The target was a CZB domain-containing protein from Sulfurimonadaceae, possibly a single domain of a larger chain. The binding site was a largely helical surface of aromatic and aliphatic side chains, interspersed with charged ones.

Target sequence: MFKANGYKTVFRQEVHTEFASEKECRLGKWYDNGIGYEKFSKCPSYTKMAAPHKEVHESIKKAVECVEKGTCTQESQNVMTYFNQAEEASKHVIEILTQLLKEEKNLRHSL

Starting design, a 93-residue minibinder that met the site with two helices and the loop between them: SRRARREEERLRLELRILAYRAMVRRSPIIRKEIRALAEIAKRTGDDEWASEMYEELEEEIRLARDFWKRILADLPRERKALRSERKRWWRRD

Here is the predicted structure of the unmutated complex.
Amino acid sequence: MFKANGYKTVFRQEVHTEFASEKECRLGKWYDNGIGYEKFSKCPSYTKMAAPHKEVHESIKKAVECVEKGTCTQESQNVMTYFNQAEEASKHVIEILTQLLKEEKNLRHSL
Amino acid sequence: SRRARREEERLRLELRILAYRAMVRRSPIIRKEIRALAEIAKRTGDDEWASEMYEELEEEIRLARDFWKRILADLPRERKALRSERKRWWRRD
Repeated sequence: MFKANGYKTVFRQEVHTEFASEKECRLGKWYDNGIGYEKFSKCPSYTKMAAPHKEVHESIKKAVECVEKGTCTQESQNVMTYFNQAEEASKHVIEILTQLLKEEKNLRHSL
Repeated sequence: SRRARREEERLRLELRILAYRAMVRRSPIIRKEIRALAEIAKRTGDDEWASEMYEELEEEIRLARDFWKRILADLPRERKALRSERKRWWRRD
């Protein structure tokens, strides 16, 4: 998971040279062209997922910038703020996915 | 110099405190989210994604064990309190 890689980067103080975009991660592929698109794209909440999903990726990328710069102790409050933003956005992603399960069930019953 | 060595040791301790704060607050949340994603993958018939999420869960557990091993080694005078916190921390999962 992208968040886990961000936490590992700070925890281990290891430079991580590749952070996938929200379109390249497993959830992004599921959303754009995968089973998620096939099963849930007609659900009312489907398009709501893109913004918080992007926010997770952007917040984690910002949080880990200090590792390459060697500044994490100086920027520790900023790092924690970005991790908090990622957690709030991630909570929204999970809530939307849970809602999509409900909406898909309702659509099946109405057909 | 001695001043440079003391400053380096202090910075290393601050980095470990940052890691501690991140792990204590974030790892249970990450595990809950990985389990939620695995459940969604299973319900949609995406067995490959579900398998990937269980592998991620195992890695997160390994990271948490490594974190506790390192922090107990780094703070020997706090070991009794940290062991109690570790027990409570795992129960929240």

All structures and effects on binding were computed, and none has been tested experimentally. Each round mutated the current lead, the best design up to that point, and was compared with it.

Round 1 combined Glu14→Met and Arg43→Lys in the first helix, where the old side chains only grazed target Thr73 and Leu101, respectively. The pair was predicted to be harmless but no help, and the lead stayed. Lys43 settled against Leu101, Met14 found no lasting partner, and binder Glu59 lost its salt bridge to target Lys8.

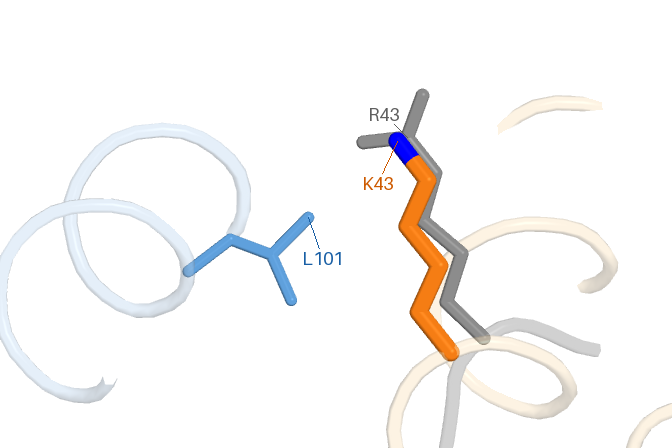
Arg43→Lys beside target Leu101, with the old side chain in gray, the new one in orange and target residues in blue. Throughout, dashed lines are the polar contacts of just the one model drawn; only those that persist from model to model count as bonds in the text.

Round 2 made Glu33→Lys and Glu52→Gln. Glu33 had formed a salt bridge with target Lys3 and a hydrogen bond with Ser90, close to the like-charged Glu87; Glu52, in the second helix, had paired with target Arg26. The variant ranked far lower and could not be placed reliably on the target. Removing both acids and putting a positive charge near Lys3 may have been responsible, though neither mutation was isolated.

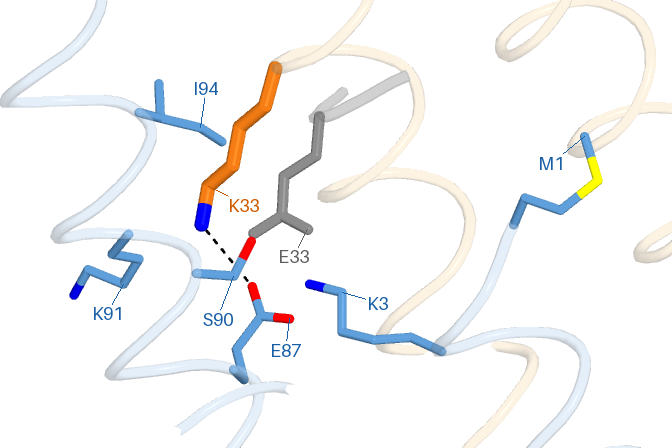
Glu33→Lys among target Met1, Lys3, Glu87, Ser90, Lys91 and Ile94.

Round 3 introduced Ala36→Ile and Glu60→Val. Ala36 had rested on target Ile94, while Glu60 had only brushed target Ala4. This design ranked far better and became the lead. The binder shifted: Ile36 met target Leu97, Val60 lay loosely by Met1 and Ala4, and binder Leu18 and Ala19 reached target Phe83 and Val10. More hydrophobic side chains probably suited these nonpolar surroundings, but the credit belonged to the pair.

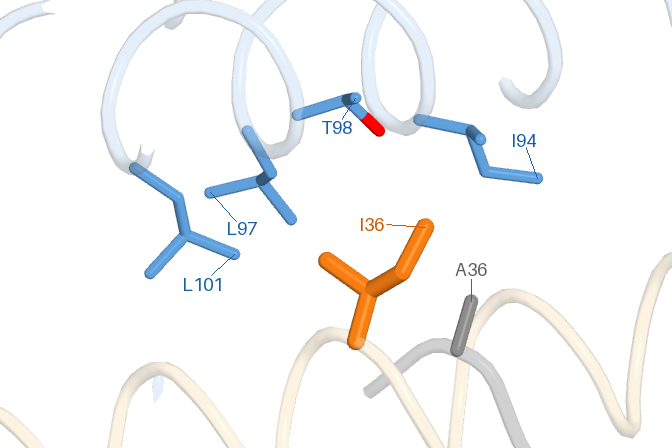
Ala36→Ile with target Ile94, Leu97, Thr98 and Leu101.

In round 4, Met23→Phe replaced a first-helix residue lying against target Ala4 and Tyr7. It was predicted to be harmful and was dropped. The ring kept both partners, but nearby binder contacts with target Val10, Phe11 and Phe83 disappeared. A rigid ring may have fitted this particular lead less well than flexible methionine.

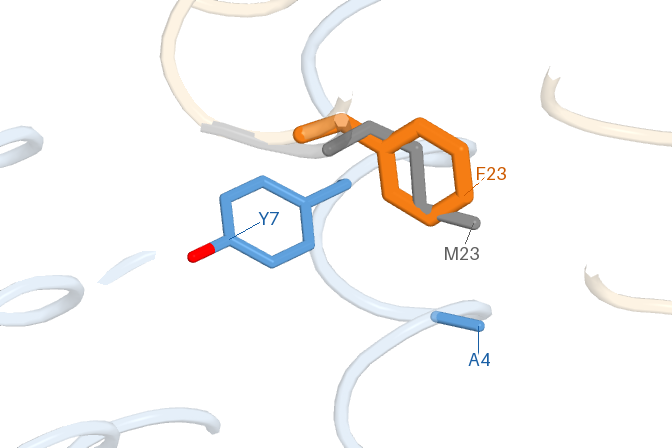
Met23→Phe next to target Ala4 and Tyr7.

Round 5 tried Leu63→Ile in the second helix, where leucine touched target Ala4 and Lys8. The design ranked worse. Isoleucine kept only Lys8, and the first helix lost contacts with target Val10, Phe11 and Phe83. Branching closer to the backbone probably gave the wrong shape to reach Ala4.

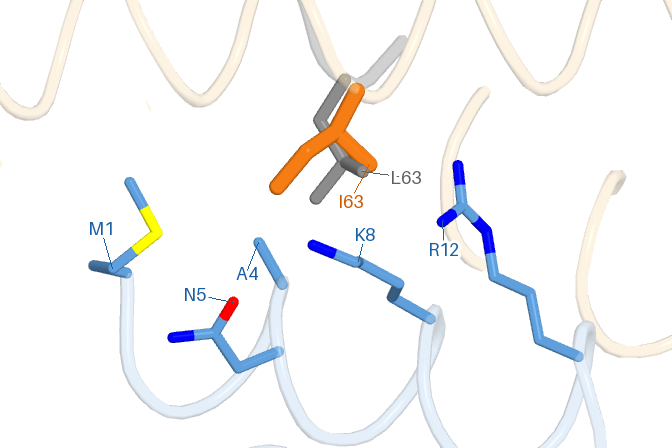
Leu63→Ile with target Met1, Ala4, Asn5, Lys8 and Arg12.

Round 6 paired Ala22→Phe with Arg26→Leu in the binder. Ala22 had sat against target Tyr7 and Phe83. Arg26 had lain along Tyr7, Phe83 and Glu87, hydrogen-bonding to Tyr7, Asn84 and the Phe83 backbone. The result ranked lower than the lead. Phe22 added target Met80 and Glu87 to its neighbors, but Leu26 could make none of the hydrogen bonds, a loss that the extra bulk apparently did not offset.

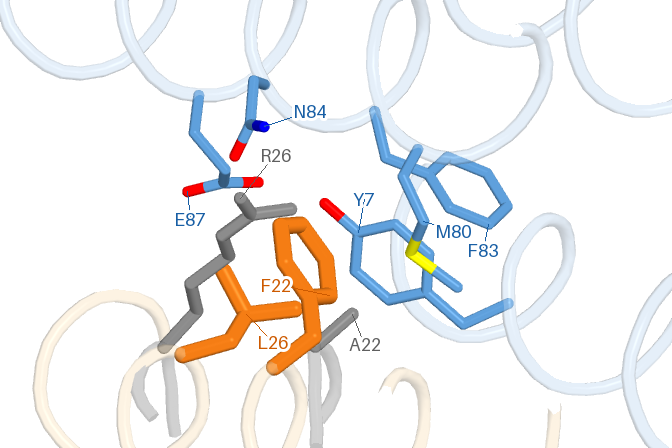
Ala22→Phe and Arg26→Leu with target Tyr7, Met80, Phe83, Asn84 and Glu87.

Round 7 changed the same hydrogen-bonding arginine by itself, with Arg26→Val. This was predicted to be harmful. Like leucine, valine touched target Tyr7 and Glu87 without bonding to them. Together, the two variants suggested that the position needed arginine's reach and polar tip.

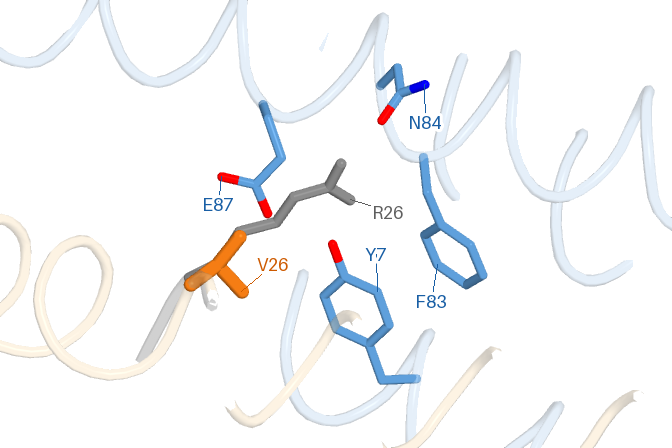
Arg26→Val with target Tyr7, Phe83, Asn84 and Glu87.

Round 8 made Trp49→Asp in the second helix, where the indole lay against target Arg26, Leu27 and Trp30. The variant ranked far worse, with no dependable binding arrangement. Although aspartate could in principle pair with arginine, it presumably could not replace a broad ring covering a partly hydrophobic patch.

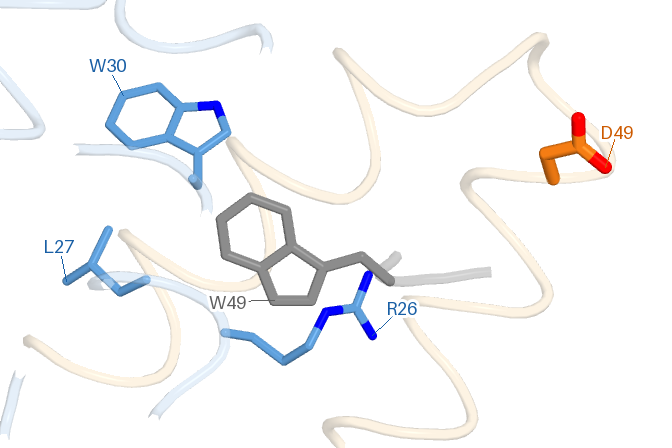
Trp49→Asp, with the variant laid onto the earlier design's pose, beside target Arg26, Leu27 and Trp30.

Round 9 brought in Ile36→Trp and Glu56→Trp, replacing residues that touched target Leu97 and Met1, respectively. The predicted effect was very harmful, and modeling gave no convincing complex. Either large ring, or both, may have crowded the interface.

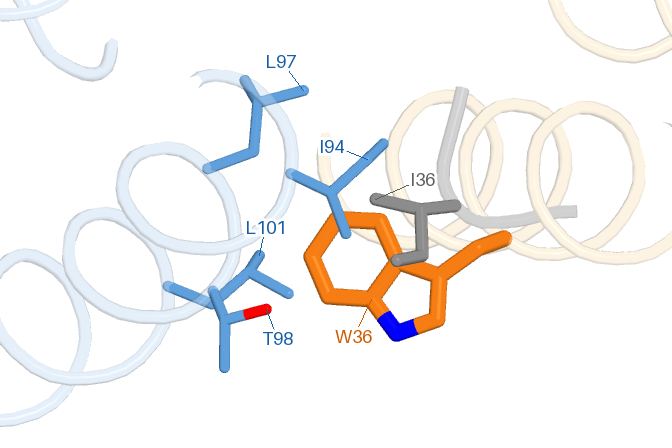
Ile36→Trp with target Ile94, Leu97, Thr98 and Leu101.

In round 10, Ile34→Asp altered a first-helix residue that had no persistent contact with the target. The design ranked far lower, and its position on the target became uncertain. Lost contacts could not explain this. Isoleucine may have supported the binder's own fold, which a charged residue with poor helix propensity could disturb.

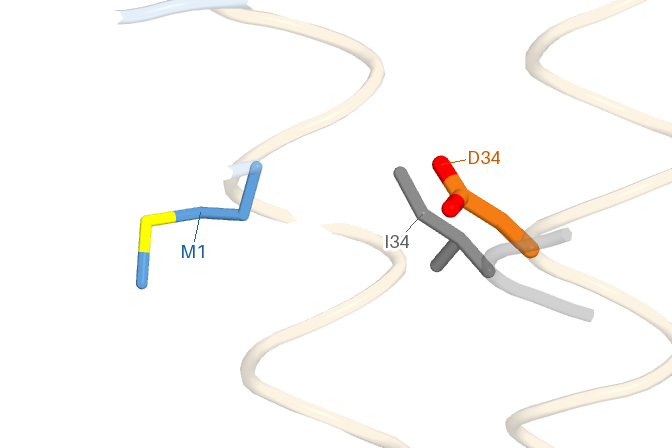
Ile34→Asp near target Met1.

Round 11 combined Glu8→Ala and Glu52→Asp. Glu8 had stayed clear of the target, and Glu52 had formed its salt bridge with target Arg26. The pair ranked far worse. Ala8 also stayed clear and Asp52 kept the bridge, but binder Asp46 lost its own bridge to that arginine, and contacts with target Phe83 and Leu97 were lost. The mutated residues' own contacts did not account for so large a drop.

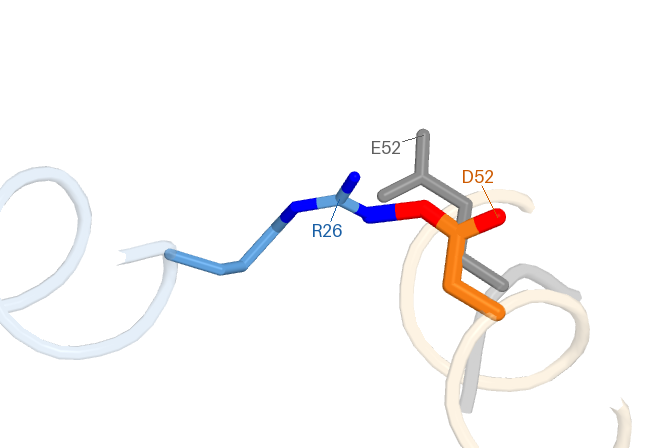
Glu52→Asp beside target Arg26.

Round 12 tested Ala19→Ile, at a first-helix position facing target Val10 and Phe11. The mutation was predicted to be helpful and was carried forward. Isoleucine kept both partners and also reached target Tyr7 and Phe83, while binder Arg16 gained a hydrogen bond to the Phe11 backbone. The larger side chain likely filled hydrophobic space that alanine had left open.

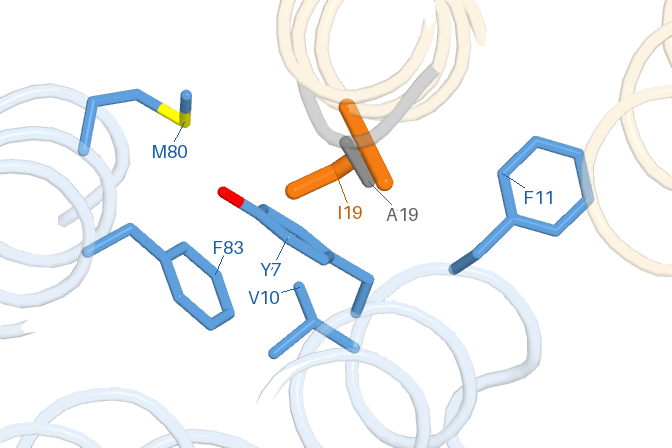
Ala19→Ile among target Tyr7, Val10, Phe11, Met80 and Phe83.

Round 13 made Arg16→Ala and Arg70→Gln. Both arginines had touched target Phe11, with Arg16 bonding to its backbone and Arg70 lying near the like-charged target Arg12. The variant ranked level with the lead and was not kept. Both replacements still touched Phe11. Either the lost hydrogen bond mattered little or relief of the charge repulsion balanced it.

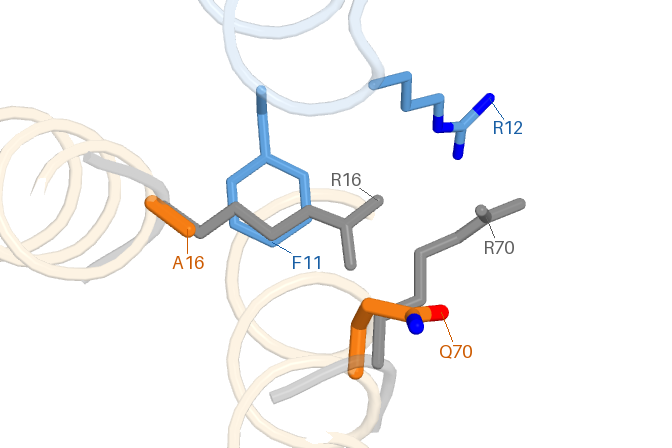
Arg70→Gln and Arg16→Ala with target Phe11 and Arg12.

Round 14 applied Phe67→Arg to a second-helix ring nestled against target Tyr7, Lys8 and Phe11. It ranked lower. Arginine retained only Phe11 and brought a positive charge close to target Arg12, so poorer packing and repulsion probably both contributed.

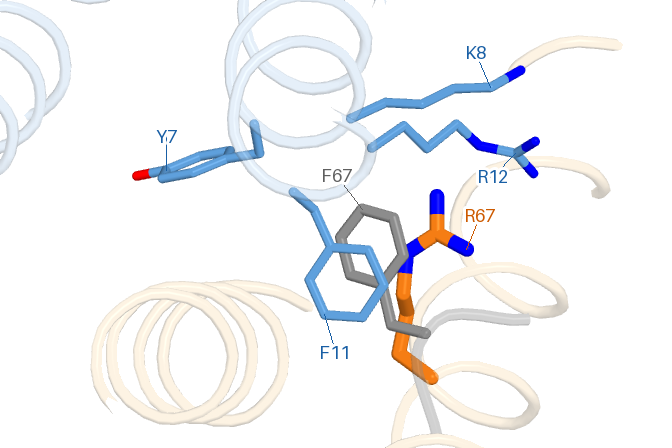
Phe67→Arg with target Tyr7, Lys8, Phe11 and Arg12.

Round 15 shortened two acids through Glu52→Asp and Glu56→Asp. The first had been paired with target Arg26, and the second had lightly touched target Met1. The combination was predicted to be harmful. Asp52 preserved the salt bridge and Asp56 lay against Met1, so the contacts offered no clear cause. Aspartate's weaker preference for helices was one possibility.

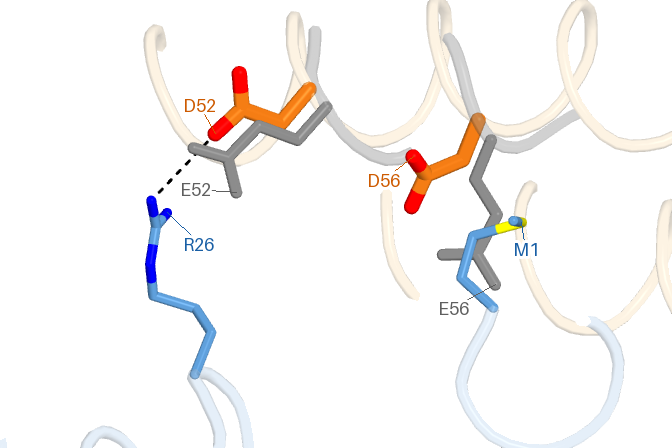
Glu56→Asp and Glu52→Asp with target Met1 and Arg26.

Round 16 took Glu52→Asp alone, again at the salt bridge to target Arg26. The ranking was essentially unchanged, and the lead remained. The bridge survived with the shorter acid. This implicated Asp56, or the combination, in the previous round, and hinted that Asp52 alone had not caused the drop in round 11, although that involved an earlier lead.

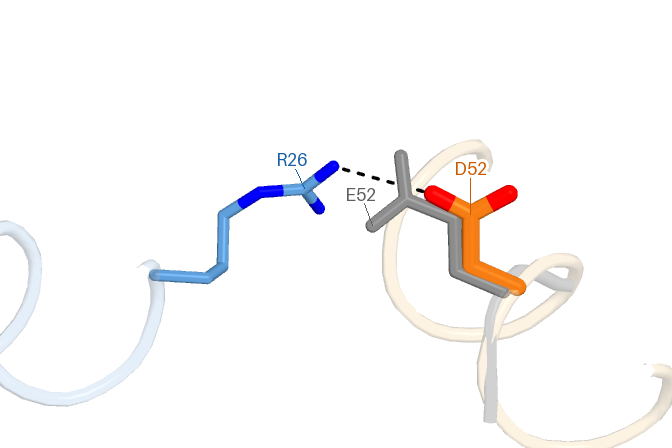
Glu52→Asp facing target Arg26.

Round 17 made Ile40→Met and Glu52→Met. Ile40 had touched target Trp30, Leu97 and Leu101, while Glu52 had supplied its charge to target Arg26. The pair was predicted to be harmless, without earning a place in the lead. Met40 kept its partners and added target Phe40, and Met52 lay along the arginine. The salt bridge at position 52 thus seemed dispensable, at least alongside Met40.

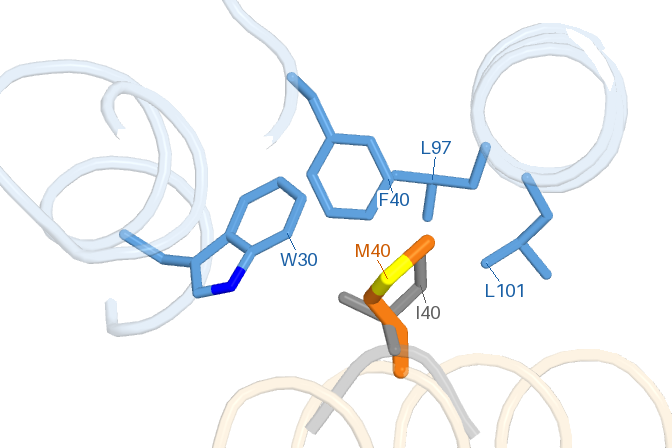
Ile40→Met with target Trp30, Phe40, Leu97 and Leu101.

Round 18 combined Met23→Phe with Arg43→Tyr. Met23 had touched target Tyr7. Arg43 had lain against target Phe40 and Leu101, with a backbone hydrogen bond to Lys39 and a salt bridge to Glu104, but close to the like-charged Arg108. The design ranked higher and took over as the lead. Phe23 touched target Ala4 and Tyr7, while Tyr43 contacted Phe40, Leu101 and Lys105 and hydrogen-bonded to Glu104. Tyrosine plausibly helped by keeping a polar link without the repulsion. Phe23 alone had ranked worse, but before Ile19 was present, so neither mutation could be credited separately.

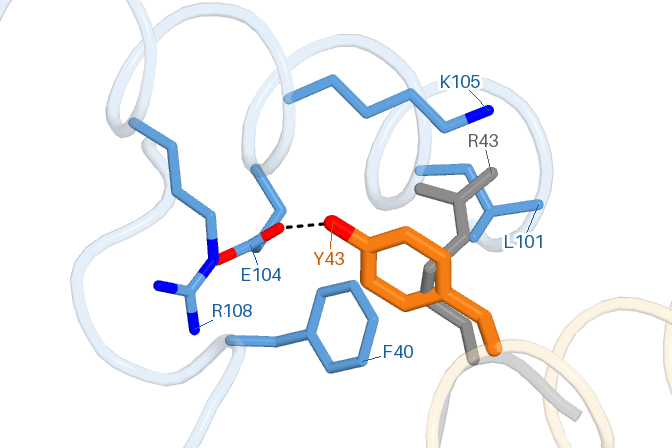
Arg43→Tyr with target Phe40, Leu101, Glu104, Lys105 and Arg108.

Round 19 tried Arg16→Gln and Glu48→Ser. Arg16 had touched target Phe11 and bonded to its backbone, while Glu48 had only skimmed target Arg26. The variant ranked far worse. Gln16 kept both interactions and Ser48 gained a hydrogen bond to the arginine, so the local contacts did not explain the result. Elsewhere, binder Ile19 lost target Tyr7 and Phe23 lost Ala4, suggesting poorer seating.

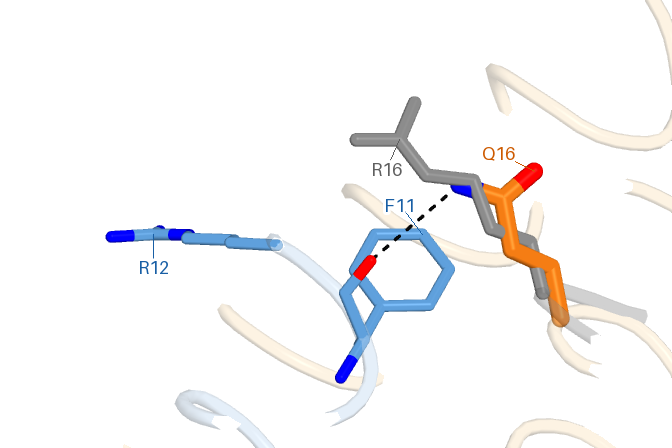
Arg16→Gln with target Phe11 and Arg12.

The best design overall came from round 18 and carried Ala19→Ile, Met23→Phe, Ala36→Ile, Arg43→Tyr and Glu60→Val. It ranked far higher than the start, and its interface was predicted with confidence.

Its sequence: SRRARREEERLRLELRILIYRAFVRRSPIIRKEIRILAEIAKYTGDDEWASEMYEELEEVIRLARDFWKRILADLPRERKALRSERKRWWRRD

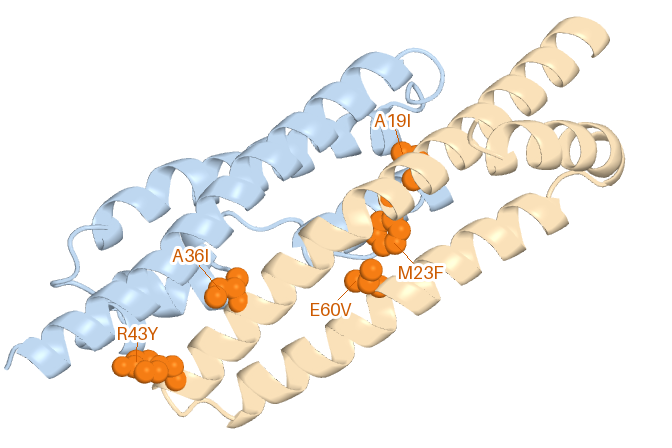
The whole final complex, with the target in pale blue, the binder in pale orange and side chains that differ from the start as orange spheres.

For this target, the predictions favored well-fitted hydrophobic side chains on two patches. Around target Ala4, Tyr7, Val10, Phe11 and Phe83, the binder did best with isoleucine at 19, leucine at 63 and phenylalanine at 67. Along target Leu27, Trp30, Phe40, Ile94, Leu97 and Leu101, it was served by isoleucine at 36, isoleucine or methionine at 40, tyrosine at 43 and tryptophan at 49, although support for 36, 40 and 43 came from paired mutations. Among polar contacts, the clearest preference was for binder Arg26, hydrogen-bonded to target Asn84. The better designs also kept Glu33 opposite target Lys3 and Asp46 opposite target Arg26, whereas position 52 was more tolerant.

The predictions argued against short nonpolar residues at binder position 26, charged replacements for the rings at 49 and 67, tryptophans at 36 and 56 together, and aspartate at 34, even though that position made no lasting contact with the target.